# Antibody Fv design against a Mycoplasma haemofelis HsdS domain

The target was the type I restriction enzyme specificity HsdS domain protein from Mycoplasma haemofelis.

Target sequence: MSFSKETQDVRYLKFGDVCKIRSGTRFYPQFQTNSGFPIVRVKNIRDGQITTEGLSYCDPKNHNSAIIRQGDIVMARAGRTGVVGINLTGREFFFNENVFKLVPNRRFVTSRYLYLFLSRHQDIKTKLKG

Starting Fv, with heavy (HC) and light (LC) chains each numbered sequentially: VH: QVQLQQSRAELARPGASVKMSCKASGYTFTSYAMQWVKQRPGQALEWIGYISPEIGFTKNNQKFKDKATLTADKSSSTAYMQLSSLTSDDSAVYYCARIGAYKDYWGQGTTLTVSS VL: DIVLTQSPAILSVTPGDSVSLSCRASQSVGAFLHWYQQRSHESPRLLITYVTLRASGIPSRFSGNGSGTDFTLNINSVETEDFGMYFCQQTYSTPWTFGGGTKLEIK

Predicted starting complex, target first:
Amino acid sequence: MSFSKETQDVRYLKFGDVCKIRSGTRFYPQFQTNSGFPIVRVKNIRDGQITTEGLSYCDPKNHNSAIIRQGDIVMARAGRTGVVGINLTGREFFFNENVFKLVPNRRFVTSRYLYLFLSRHQDIKTKLKG
Amino acid sequence: QVQLQQSRAELARPGASVKMSCKASGYTFTSYAMQWVKQRPGQALEWIGYISPEIGFTKNNQKFKDKATLTADKSSSTAYMQLSSLTSDDSAVYYCARIGAYKDYWGQGTTLTVSS
Amino acid sequence: DIVLTQSPAILSVTPGDSVSLSCRASQSVGAFLHWYQQRSHESPRLLITYVTLRASGIPSRFSGNGSGTDFTLNINSVETEDFGMYFCQQTYSTPWTFGGGTKLEIK
């Protein structure tokens, strides 16, 4: 005898199952430069994207941090908490301690879906129908 | 080792279209933009645009808006550029490149010759 | 479009000489200025990124400086492998643009 298993398609997942978080590092003033590798701060997350106006810079030899690559999603950790942006600049960046990089678990979500979902919601909760 | 292998040289007639490929290996294809650059013989480099393979986002030089179409196939780690309505001005070497924070990788170039 | 003007167009030197190559932008490009080398019959190669940062594997005889609109690539004690074309590029504003190039050739 076989039974139908078509009842529920809904699964509830923790945000951590859908997305991993990478924290930035502290930018120390003694490494200040007028040029060099750019650092994204909360002020550079505007209108759902990363903006390059007013970037900070460092010598990358003095930093051991994760890199924002093309298509990566970032979110403010402090200040304008929860504001998200996607990197569509074609460039790579470091990011400071007030910015999170979000890494989607591609088994459940695409980067585009995660970006659109977080952009439209005030809290950072993710519920998926599987 | 990171490698960008471009498709073979192309010979085309005016008005035709060609589609070139750039196959990436040795890295996570979707984590980096792929740039495309034109160089006519003895001339400077000219930026065509880039593609973000993860989401298919492109940014093109307006000069190439109706000339070049950039696409990517994530499953084969291959970027493509289609050039349409070819003229002799399109005769050039075309490069794909992945340019990162400290290191760049370039394909070997694909030579396109457009002649009647 | 931001125009990058490189000078001189041709620079003839003897190995061991030290040289400076100029790149001037038609408007400020902040720190978004990069230098590429292209040897004869080769693909371009990144030398300097963000004005001053040497790319991986680039010898210390190459250095960059400048800001805003005026940028310089310096080559200390030119070696025979350094002959070829040098291009600057801005990535401040799309379309990204390259300079016309400086040919470094043996005297």

All structures were modeled, and the binding outcomes drawn from them are predictions, not measurements.

## Contacts around target R69, F37 and L88

Round 1 paired HC Y32M with HC F57E and gave a predicted loss. HC Y32, in CDR-H1, had hydrogen-bonded to target R69 and lain against E92, while HC F57, in CDR-H2, rested on L88. Methionine lacks the hydroxyl, and glutamate is a poor partner for leucine. Either could have mattered, but the variant could not be placed reliably.

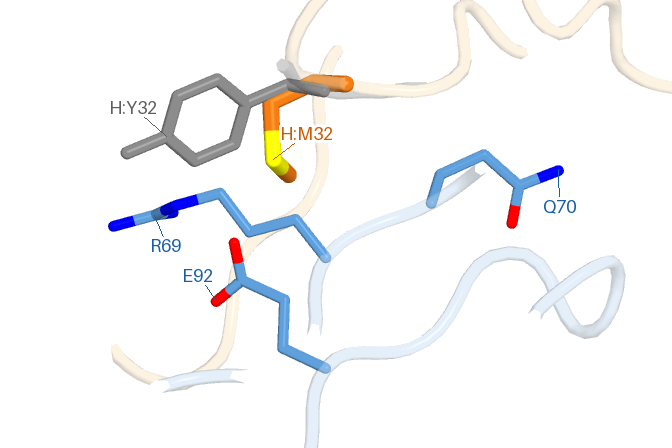
HC Y32M near R69, Q70 and E92, with the old side chain gray, the new one orange and target residues blue. Here and below, any dashes link polar atoms that lie close in one sampled model; the description keeps to bonds found in a majority of the models.

In round 2, LC Y50I and LC L53F brought a large predicted loss. The original CDR-L2 residues covered target G36 and F37, with the tyrosine reaching P38 and the leucine P60. No dependable pose emerged, perhaps because this patch needed the ring and the branched chain where they were.

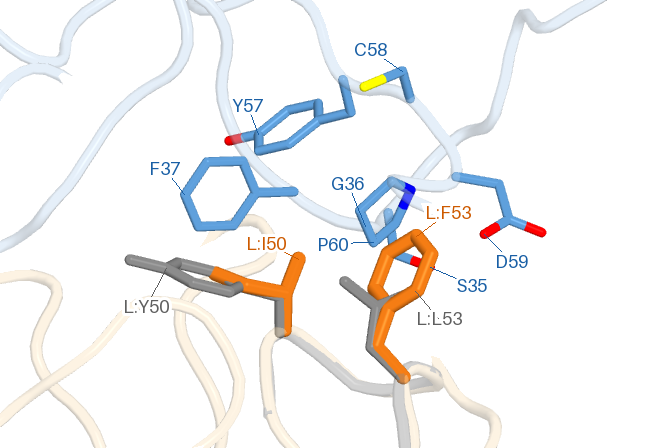
LC Y50I and L53F overlaid on the earlier pose, near target G36, F37 and P60.

Round 3 combined HC A33S, E54D and Y102I, for a large predicted loss. HC A33 had touched target Q70, HC E54 had formed a salt bridge with R106, and HC Y102 in CDR-H3 had met P60. With the binding mode uncertain, the added hydroxyl, shorter acid and missing ring could not be judged separately.

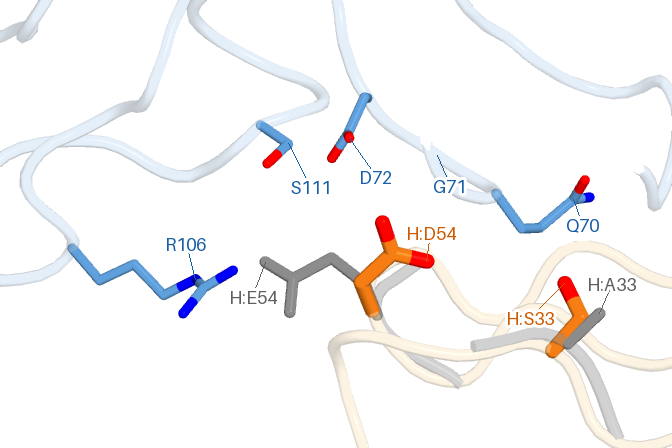
HC E54D and A33S overlaid on the earlier pose, near target Q70 and R106.

A large predicted loss followed HC F57L and LC Y92V in round 4. HC F57 had covered target L88, whereas LC Y92 in CDR-L3 only grazed R91. Both rings became smaller aliphatic groups, possibly leaving too little contact surface, though no reliable pose confirmed this. The starting Fv remained the working design.

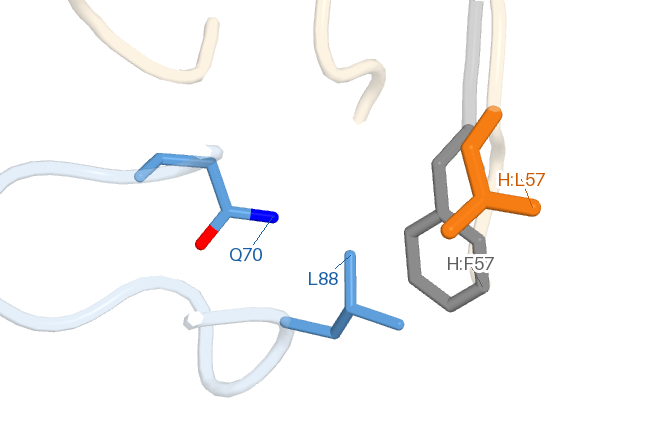
HC F57L overlaid on the earlier pose, beside target Q70 and L88.

## CDR-H2 and the two CDR1 loops

Round 5 introduced HC S52I and E54L and produced a large predicted gain. In CDR-H2, isoleucine kept serine's contact with target Q70 and also reached L88, while leucine gave up the R106 salt bridge to lie against G71. The backbone of HC I55 gained a hydrogen bond to target R112, and LC R54 no longer sat near the like-charged target K61. Nonpolar packing seemed to serve this patch better than the ion pair, and both mutations entered the working design.

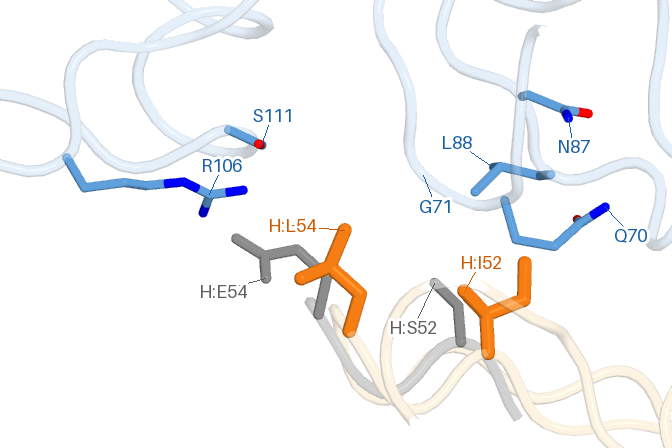
HC S52I and E54L among target Q70, G71, L88 and R106.

HC S31N and LC G30E, in round 6, yielded a predicted gain. Both CDR1 positions had made only glancing contact. The asparagine now rested on target R69, and the glutamate hydrogen-bonded to Y57 and the G54 backbone. LC F32 also picked up target Y57. The longer polar side chains apparently bridged gaps, and both were carried forward.

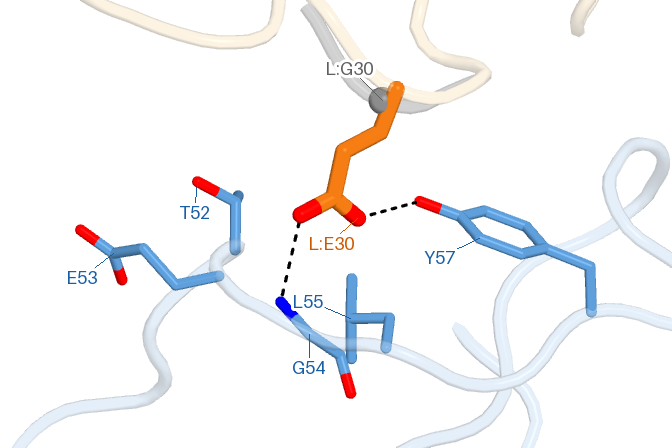
LC G30E beside target G54 and Y57.

Round 7 tested HC Y50I with LC F32G, and the result was a predicted loss. HC Y50, in CDR-H2, had hydrogen-bonded to the target backbone from L88 to G90, which isoleucine only brushed. LC F32 had nestled among target P38, T52, L55, Y57, R91 and F93, whereas glycine kept just a faint touch on Y57. New contacts elsewhere, including a hydrogen bond from HC Q35 to target G90, evidently did not compensate.

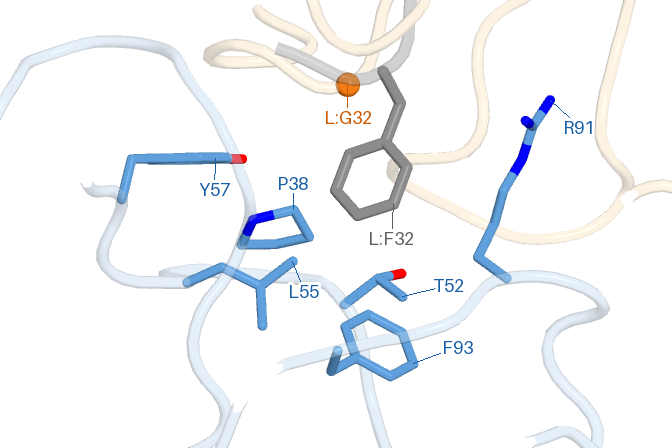
LC F32G among target P38, T52, L55, Y57, R91 and F93.

In round 8, HC T30F and Y32K left predicted binding essentially unchanged. The phenylalanine reached target R106, where threonine had only skimmed Q70. The lysine replaced a hydrogen bond to target R69 with an approach between like charges, while HC N31 gained a backbone hydrogen bond to Q70 and HC A33 met G90. These effects may have cancelled, and neither mutation was kept.

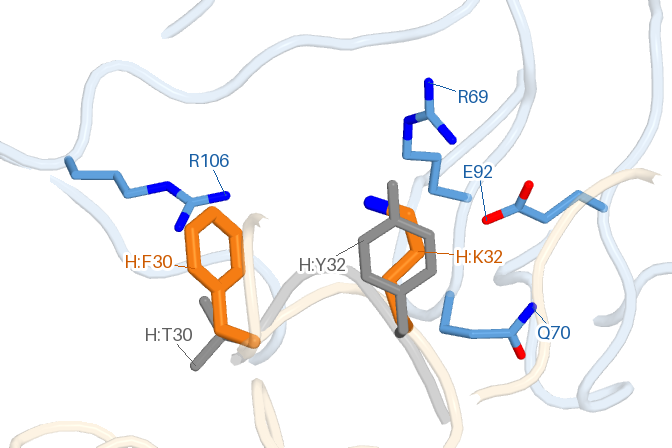
HC Y32K and T30F near target R69, E92 and R106.

Round 9 joined HC Y32K to HC L54F, with no appreciable predicted change. The lysine again neighbored target R69 but this time formed a salt bridge with E92, and the same HC N31 and A33 contacts appeared. The phenylalanine traded leucine's contact with target G71 for S111. The working design stayed that of round 6.

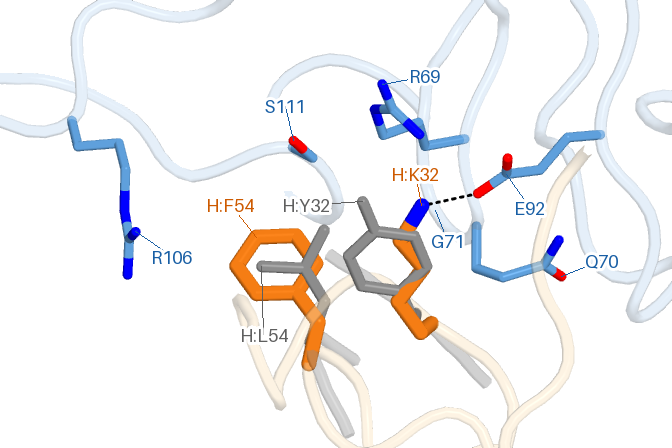
HC Y32K and L54F near target R69, G71, E92 and S111.

## The light-chain face and CDR-H3

Round 10 made HC F57L, LC E30L and LC Y92F, at a large predicted loss. Leucine could not reproduce the hydrogen bonds of LC E30 to target G54 and Y57, and the ring over L88 was gone again. LC Y92, by then against target T52 and E53, lost its hydroxyl. The pose was too uncertain to single out a cause.

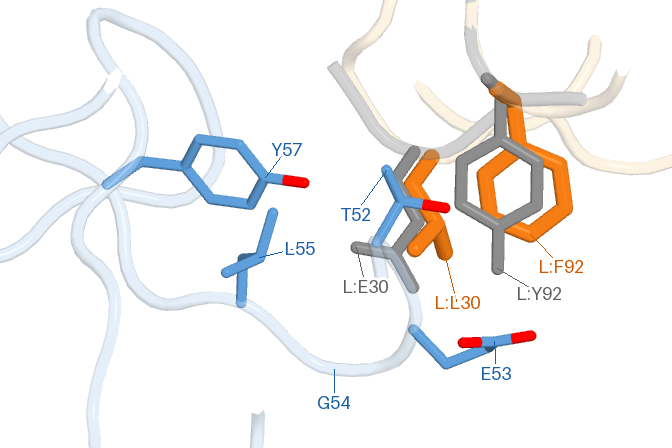
LC E30L and Y92F overlaid on the earlier pose, near target T52, E53, G54 and Y57.

For HC L54F with HC Y102F, round 11 returned a large predicted loss. HC F54 again moved from target G71 to S111, and HC F102 kept tyrosine's contacts with F37 and P60. Elsewhere, HC N31 and Y32 lost their hold on target R69, and HC I99 left R91. The local contacts did not explain so large a drop.

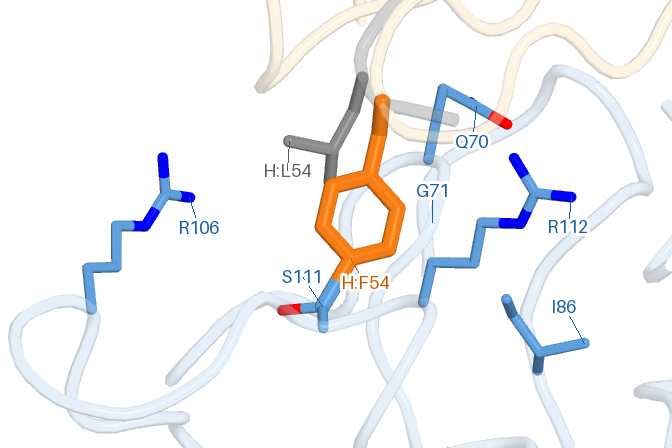
HC L54F near target G71 and S111.

Round 12 brought together HC Y32L, LC A31Y and LC Y50F and showed a large predicted loss. The two tyrosines had hydrogen-bonded to target R69 and R91 respectively, which nonpolar side chains cannot do. LC A31 had sat against target S35 and Y57, where a ring may not have fitted. No trustworthy pose was available to check either idea.

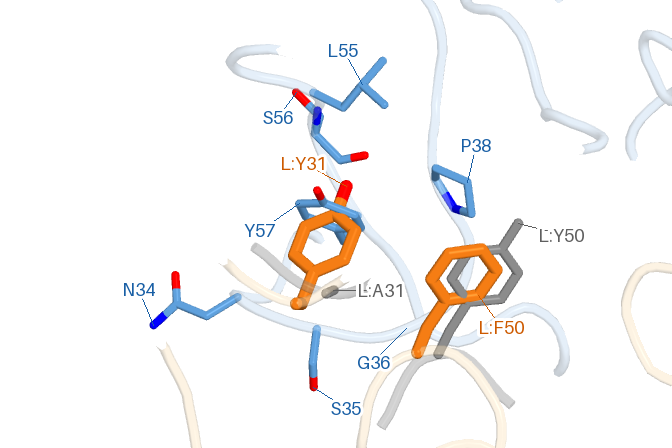
LC Y50F and A31Y overlaid on the earlier pose, near target S35, G36, P38 and Y57.

HC Y50S and LC H34E gave a large predicted loss in round 13. Serine was probably too short to reach the target's L88–G90 backbone as tyrosine had. LC H34, in CDR-L1, had scarcely met target R91, and although an acid might pair with that arginine, the complex could not be modeled with confidence.

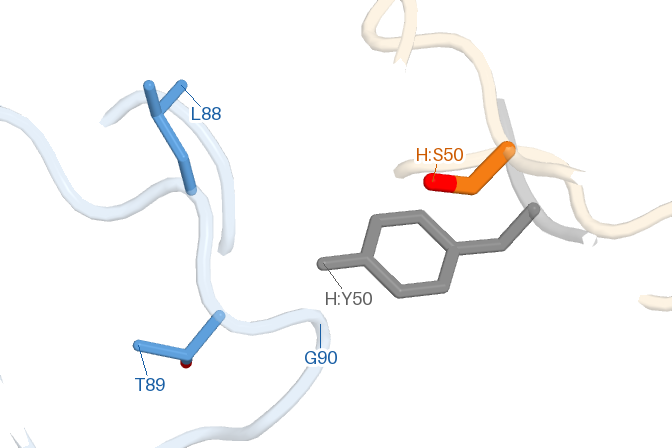
HC Y50S beside target L88, T89 and G90.

Round 14 combined HC Y32K, Y102F and K103N for a predicted gain. The lysine exchanged tyrosine's hydrogen bond to target R69 for a salt bridge with E92, despite the nearby positive charge, and the HC N31 and A33 contacts of rounds 8 and 9 returned. HC F102 still covered target F37 and P60, while HC position 103 made no lasting contact before or after. Since the first two mutations had brought no gain with other partners, the benefit could not be assigned to any one. All three joined the working design.

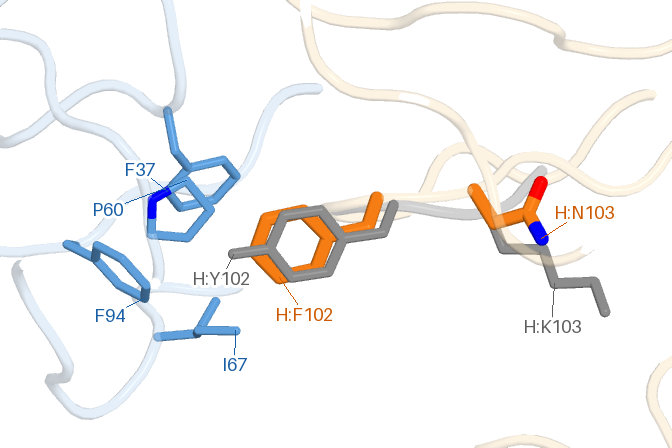
HC Y102F and K103N with target F37, P60, I67 and F94.

In round 15, LC V51L and W96S led to a predicted loss. Leucine preserved valine's contact with target S35, but serine in CDR-L3 gave up tryptophan's packing on G90 and R91. LC E30, F32 and Y92 each shed a contact too. The missing indole was the likelier cause, although it was not tested alone.

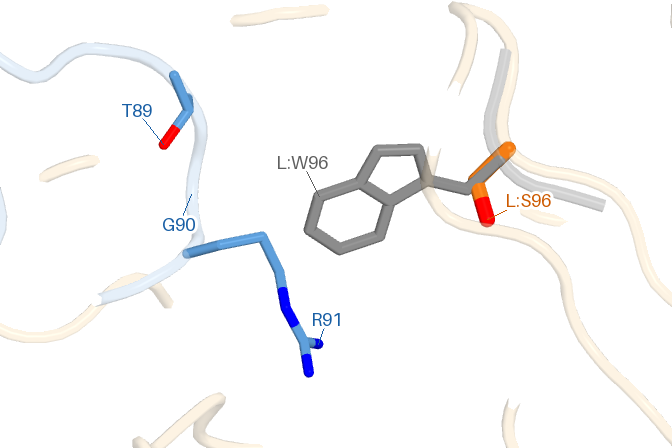
LC W96S beside target T89, G90 and R91.

## What the target wants from a binder

The round 14 design was best overall, with a confidently modeled interface and a large predicted gain over the start.

Final sequence: VH: QVQLQQSRAELARPGASVKMSCKASGYTFTNKAMQWVKQRPGQALEWIGYIIPLIGFTKNNQKFKDKATLTADKSSSTAYMQLSSLTSDDSAVYYCARIGAFNDYWGQGTTLTVSS VL: DIVLTQSPAILSVTPGDSVSLSCRASQSVEAFLHWYQQRSHESPRLLITYVTLRASGIPSRFSGNGSGTDFTLNINSVETEDFGMYFCQQTYSTPWTFGGGTKLEIK

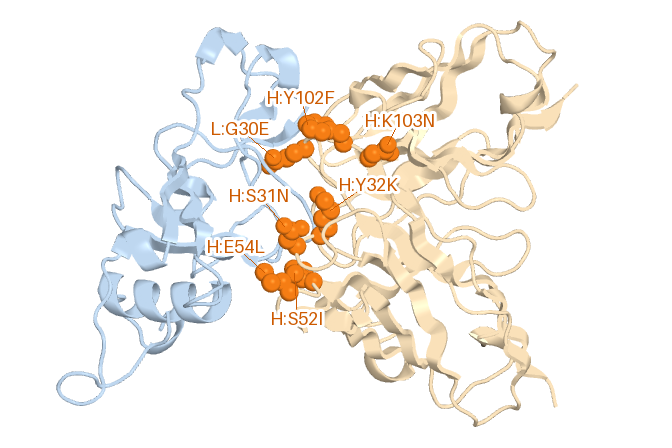
The final complex, with the target pale blue, the binder pale orange and side chains that differ from the start as orange spheres.

The predictions favor aromatic residues around the target's L88–R91 loop: HC Y50 to bond with its backbone, HC F57 over L88, LC W96 against G90 and R91, and LC F32 in the hollow between R91, L55 and Y57. Target G36–P38 and P60 suit the rings and nonpolar surface of LC Y50, LC L53 and HC F102.

Near target Q70 and L88, the models prefer the aliphatic pair HC I52 and L54 to serine and a salt-bridging glutamate. At the polar edges they favor LC E30 toward target G54 and Y57, HC N31 along R69 and Q70, and HC K32 toward E92, with lysine helping only in combination, if at all.

The main thing to avoid is replacing an interface ring with a smaller aliphatic or short polar side chain, which accompanied a predicted loss each time. Nonpolar replacements for the hydrogen-bonding LC E30 and Y50 also appeared only in losing variants. Because every round changed several residues, these preferences rest on combinations rather than single mutations.